Our starting design is an 81-residue minibinder that lays two helices against a largely helical face of its target, a hemerythrin-like domain-containing protein from Pseudomonadota. The structures and effects we will discuss come from a prediction model, and real binding may differ.

Here is the target: MAMNKSHAPAAQKGVLGMLIDDHREAQRLFKEFKSAKDPARQEEIVRHACTALTAHTKIEEEHFYPFLRDADADAFGSLLDEATVEHASAKDLIAQLEAMKPADDLYEAHFTVLGEYTNHHIKEEEDELFPKVIDKAIDLRGLEKPMEDTRREAMSAKASA

And here is the starting binder: QSSSRRESYLKLFQVVQRWFSRALRQLQAVEAAAARSAASREDVSRSARRERRERARRLKRRLEVYLRIMAALEEMMRRAQ

Backbone model:
């Protein structure tokens, strides 16, 4: 069941809303790729998704996950450990895609695997992690600016590369 | 071309297979721990039983995702022939 950010309390709404917006953009790109027939458009979608997912993963690993672990390791530790392993696999797929072109034999296959894996990750966060953050009344407002800054830097670095 | 493409699909399929095998071993470990507790009549808390069930549920969902991915790769291989 998809998380509705309009229902998040004020203390969590900014951060969870940012993450959910990322999730919806990634899902849009995966859906758009399935109907894209032009190789140039396919490459544009894939590179956009890889850049966005790299930035998303970075803000989670540098800010969101460590904050949650510090706040309550017993409540979050297992979920965060699982997510970190999943991120490593996603990063490997992203690196492979960034070195490929639409003409490569497995371009579509790699992006499909990344898409299914990312959708699984999204579902685990929205169904399990985010509700637990809200239930535990974890105040995320201090993370809003650091996460925004890190996202901006990560998106800018990929664009200039 | 066909041989090189099949080899490339096999490599990607094997990556997902390894993820599947790992998740399956984790699920088996969770289920074995539950069976040991029941057999020894060990008194485990309600919250510990709930966390174990939640972890098993997450692992089952992950296994389903990997099966869907492997099926998609097989279909892509068929279409590429």

On the binder's first helix, L12 and W19 cover a patch that includes the target's L93, A109, V113 and Y117. The second helix adds V65, Y66, I69, L73 and M76, while its R55, R58, R61 and R62 pair with target glutamates. Every mutation is made in the binder, and each mutant is compared with the running best, initially this design.

We begin with R55→A, which is predicted to weaken binding. R55 forms a salt bridge with the target's E82, and alanine offers neither charge nor a hydrogen bond. The model no longer places the binder reliably, so we can only infer that losing this polar contact matters.

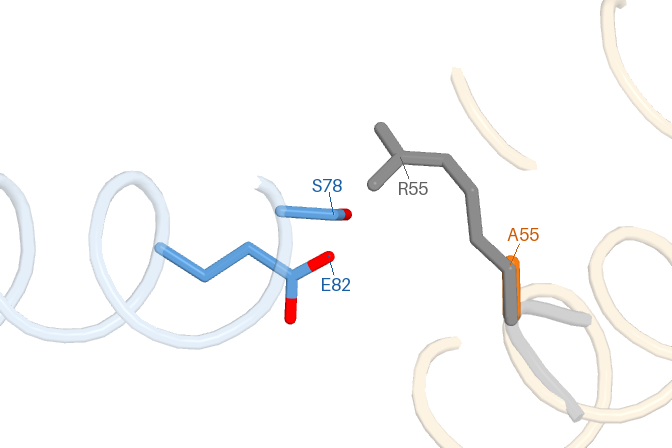
R55→A is overlaid on the earlier pose near target S78 and E82, with the old side chain gray, the new one orange and target residues blue. The close-ups each come from a single predicted structure, whose polar contacts are dashed; the discussion ignores those that don't recur across predictions.

Taken together, W19→F, R61→K and R62→E are predicted to be harmful. Phenylalanine lacks tryptophan's hydrogen bond to the target's S89, lysine alters the group bridging target E124 and E128, and glutamate puts a negative charge where arginine paired with target E86. Repulsion is plausible, but the pose is uncertain and we cannot single out a cause.

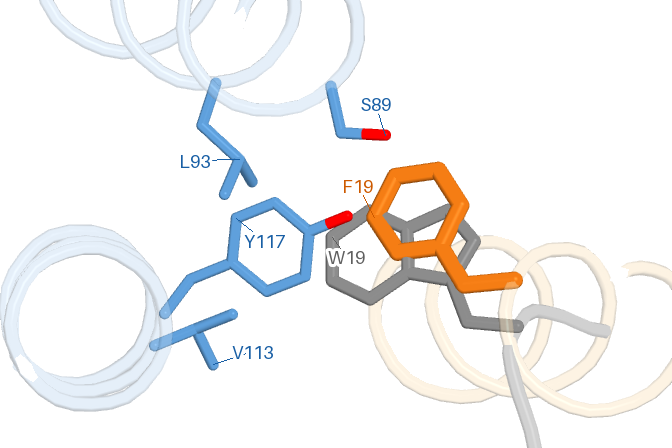
W19→F is shown with target S89, L93, V113 and Y117.

The mutation I69→V is expected to reduce affinity. I69, on the second helix, rests against the target's V113 and E116. Valine is just one carbon smaller, yet the binding mode becomes unclear, perhaps because it fills this space less well.

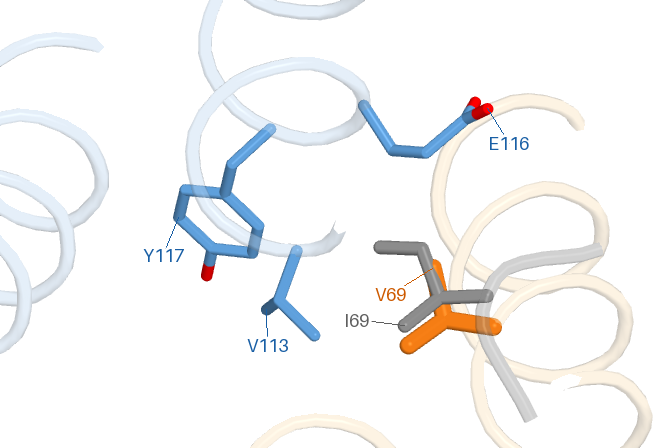
I69→V is shown with target V113, E116 and Y117.

With R62→H, binding is predicted to weaken, and no dependable pose emerges. Histidine is shorter and mostly neutral, so it is probably a poor substitute in the salt bridge with the target's E86.

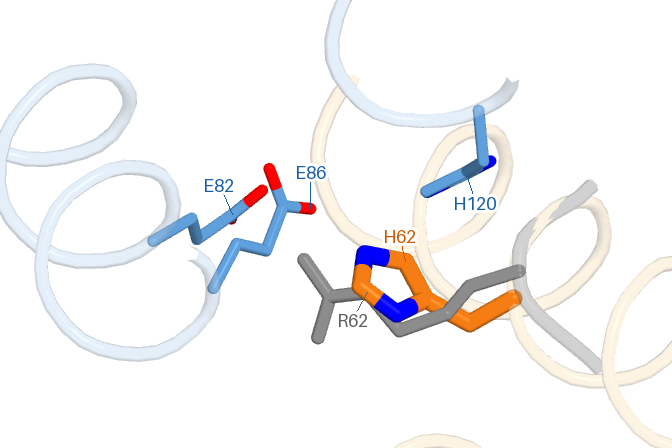
R62→H is shown with target E82, E86 and H120.

On the first helix, Y9→K is predicted to be harmless, with no real gain either. Lysine lies against the target's L106 as tyrosine did, so this contact apparently needs no aromatic ring. Elsewhere, the binder's W19 loses touch with target Y117, and its R58 trades packing on target E128 for E82. The starting design remains the running best.

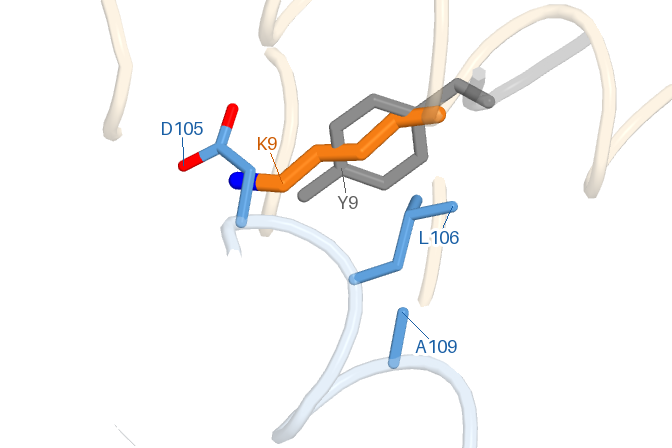
Y9→K is shown with target D105, L106 and A109.

Next comes R61→Y, which is expected to lower affinity. Arginine here bridges the target's E124 and E128, which a neutral ring cannot do. That loss may be why the model struggles to position the mutant.

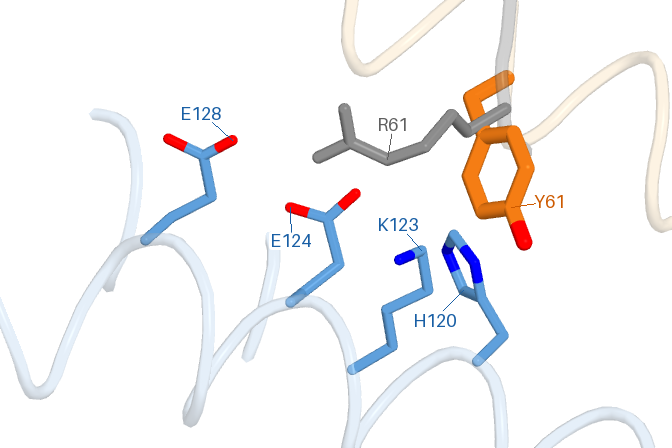
R61→Y is shown with target H120, K123, E124 and E128.

A mutant combining S8→M, L12→Y and W19→T is predicted to weaken binding. It enlarges the residues facing the target's L106 and its A109, H110 and V113 patch, and removes the broad ring covering target L93 and Y117. Crowding or lost packing could each be responsible, and without a trustworthy pose we cannot choose.

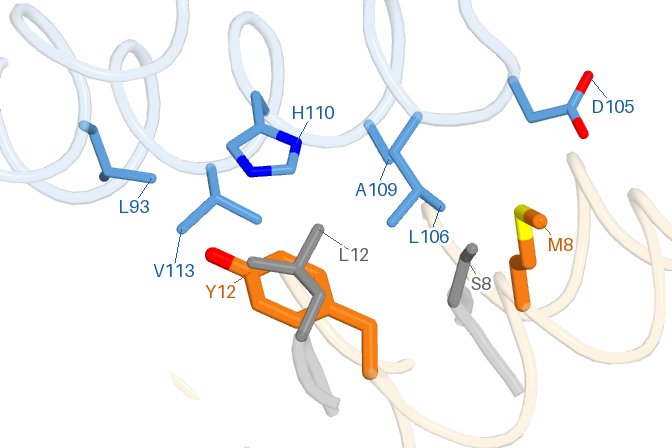
L12→Y and S8→M are shown with target L93, D105, L106, A109, H110 and V113.

On its own, S8→F is predicted to be harmful. The small serine sits against L106 in a target loop, where there may be little room for a phenyl ring. That remains an inference, since the mutant's placement is unresolved.

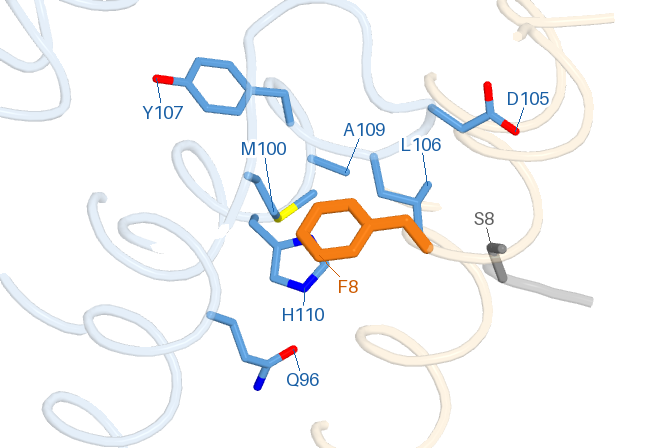
S8→F is overlaid on the earlier pose among target residues including D105, L106, A109 and H110.

Affinity is expected to fall with I69→Y, and the model settles on no clear arrangement. Both a smaller and a larger residue have now fared worse here, suggesting that the surface at the target's V113 and E116 suits isoleucine's size and shape.

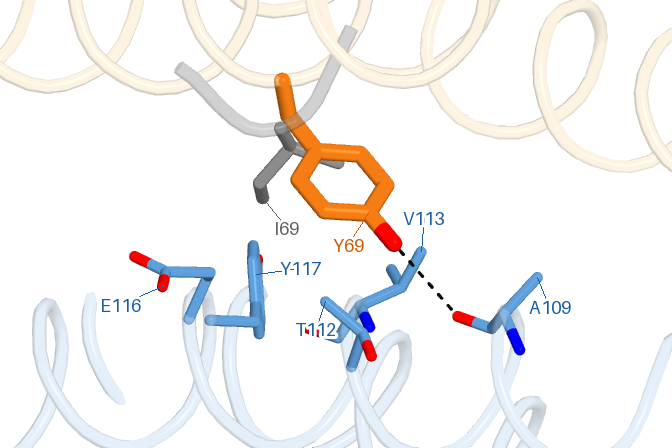
I69→Y is shown with target A109, T112, V113, E116 and Y117.

For R62→I, the prediction is weaker binding, with the docking left in doubt. A branched hydrocarbon cannot pair with the target's E86. As with histidine, the missing reach and positive charge are a likely explanation.

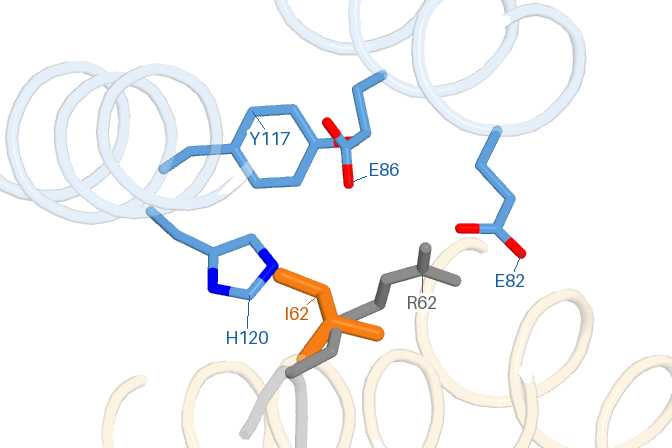
R62→I is shown with target E82, E86, Y117 and H120.

Combining R58→I, Y66→D and L73→N is predicted to be harmful. The first removes a salt bridge with the target's E82, and the others put short polar groups where the binder packed on target Y117 and V113. No firm pose remains, and we cannot divide the cost among them.

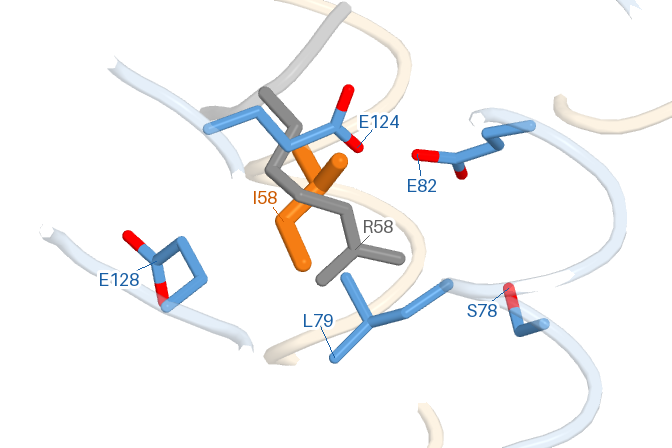
R58→I is shown with target S78, L79, E82, E124 and E128.

Now take Y66→Q, which is predicted to strengthen binding greatly. Tyrosine simply packed against the target's Y117, whereas glutamine keeps that contact and adds a hydrogen bond. The binder's I69 now reaches target Y117 too, although its R58 stops packing on target E124. A slimmer, neutral polar side chain seems to complement the target's tyrosine better. This mutant becomes the running best.

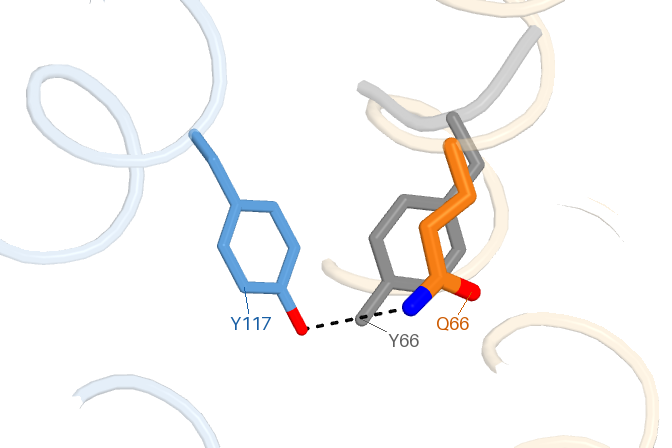
Y66→Q is shown with target Y117.

In this new background, R62→H is predicted to weaken binding. Arginine makes a salt bridge with the target's E86 and a hydrogen bond to the backbone of target E82. Histidine gives up both, instead touching and hydrogen bonding to target H120. The exchange appears unequal, and we keep arginine.

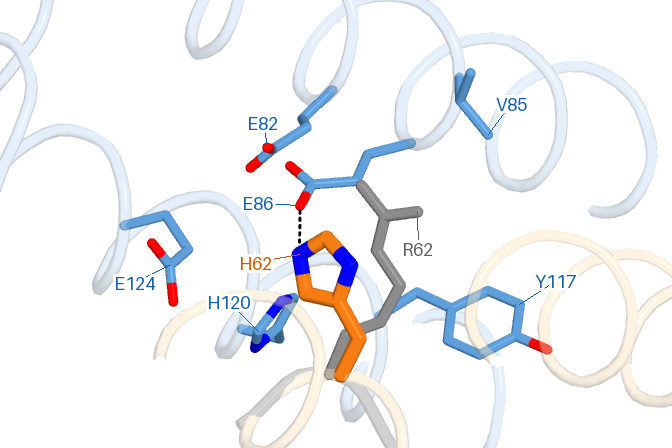
R62→H is shown with target E82, V85, E86, Y117, H120 and E124.

Back on the first helix, W19→H is expected to enhance affinity by a large margin. In the running best, tryptophan packs on the target's S89, V113 and Y117 without a hydrogen bond. Histidine sits against target A88 and S89 and hydrogen bonds to S89 and D92, so a compact polar ring seems better matched to this spot.

The binder's V15 also gains contact with target D92, and its R62 with target V85. The improvement comes even though R62 loses its salt bridge and binder L73 leaves target V113. We carry H19 forward alongside Q66.

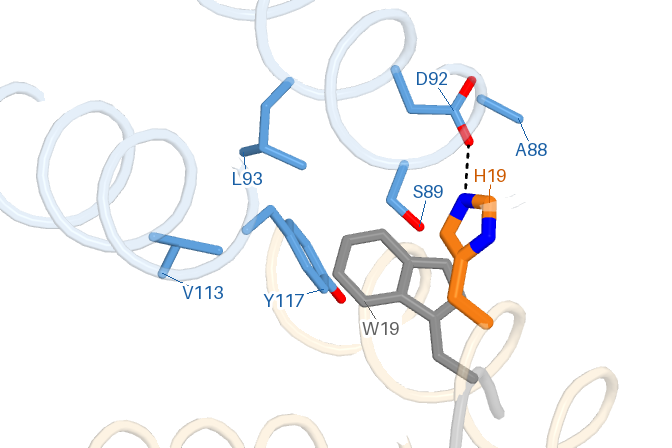
W19→H is shown with target A88, S89, D92, L93, V113 and Y117.

The combination of R6→I, R55→S and V65→M is predicted to be helpful. Position 6 has no lasting target contact with either residue. R55 by now only grazes the target's S78 and E82, while serine hydrogen bonds to E82, something the earlier alanine could not do. Methionine keeps valine's contact with target H120 and extends to Y117.

Elsewhere, the binder's L59 meets target E82, and its R5 and S8 form backbone-involving hydrogen bonds with target D105. The R5 salt bridge goes, as do the contacts of binder V15 with target D92 and binder R58 with target S78. We cannot credit any one mutation, and all three enter the running best.

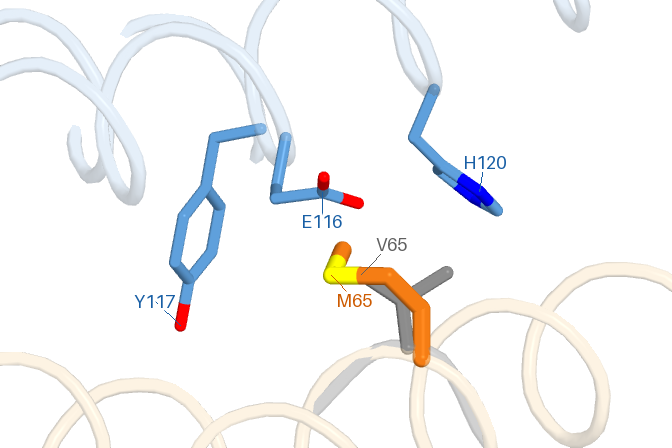
V65→M is shown with target E116, Y117 and H120.

Adding V15→T, R62→H and M70→L is predicted to leave binding about the same. Threonine trades valine's packing on the target's L93 for a hydrogen bond to Q96. Histidine still touches target E86 and H120, but lacks arginine's contact with Y117 and hydrogen bond to S89. Position 70 makes no consistent contact either way.

The binder's Y9 and H19 gain packing, while its R5 and S8 lose their hydrogen bonds to target D105. Histidine at 62 may cost less now that there is no salt bridge to lose, or the other mutations may compensate. The running best stands.

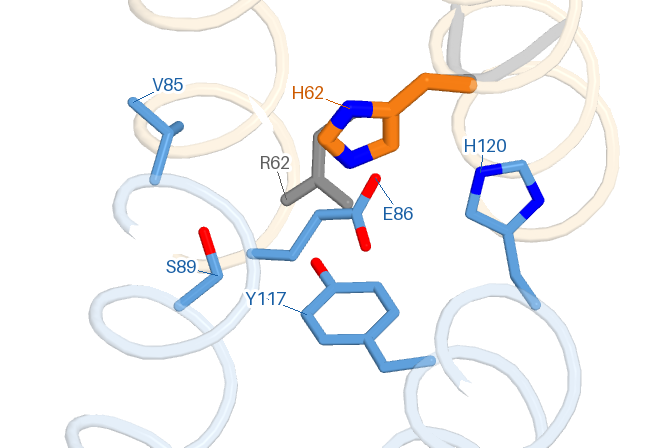
R62→H is shown with target V85, E86, S89, Y117 and H120.

The best design overall therefore carries R6→I, W19→H, R55→S, V65→M and Y66→Q. Its interface is modelled with confidence, and it is predicted to bind far more strongly than the starting design.

Here is its sequence: QSSSRIESYLKLFQVVQRHFSRALRQLQAVEAAAARSAASREDVSRSARRERRESARRLKRRLEMQLRIMAALEEMMRRAQ

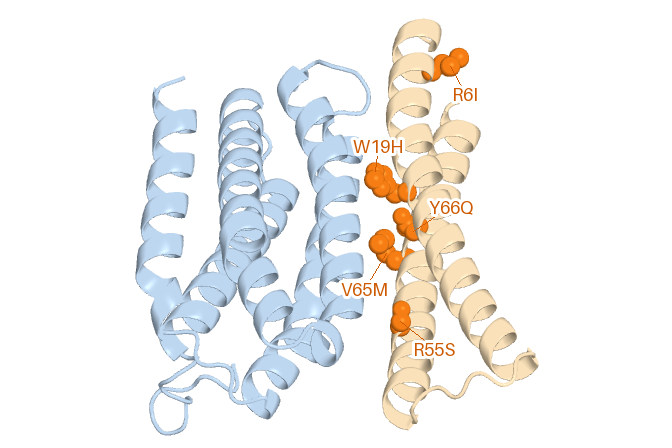
The final complex shows the target in pale blue and the binder in pale orange, with side chains that differ from the start as orange spheres.

So what does this target want? The predictions most clearly favor polar side chains of moderate size at two binder positions: histidine at 19, hydrogen bonding to target S89 and D92, and glutamine at 66, hydrogen bonding to target Y117. Around them, the binder's L12 and I69 cover target V113, and a small S8 fits against the loop at target D105 and L106. Methionine at 65 and serine at 55 also fit, though their support comes from a combined mutant.

Along the target's acidic stretch, the predictions favor keeping binder R58 against E82 and R61 against E124 and E128, with R62 the safest choice beside E86. They argue against a bulky ring at binder position 8, shrinking or enlarging I69, and replacing a salt-bridging arginine with a side chain that offers its partner no polar contact in return.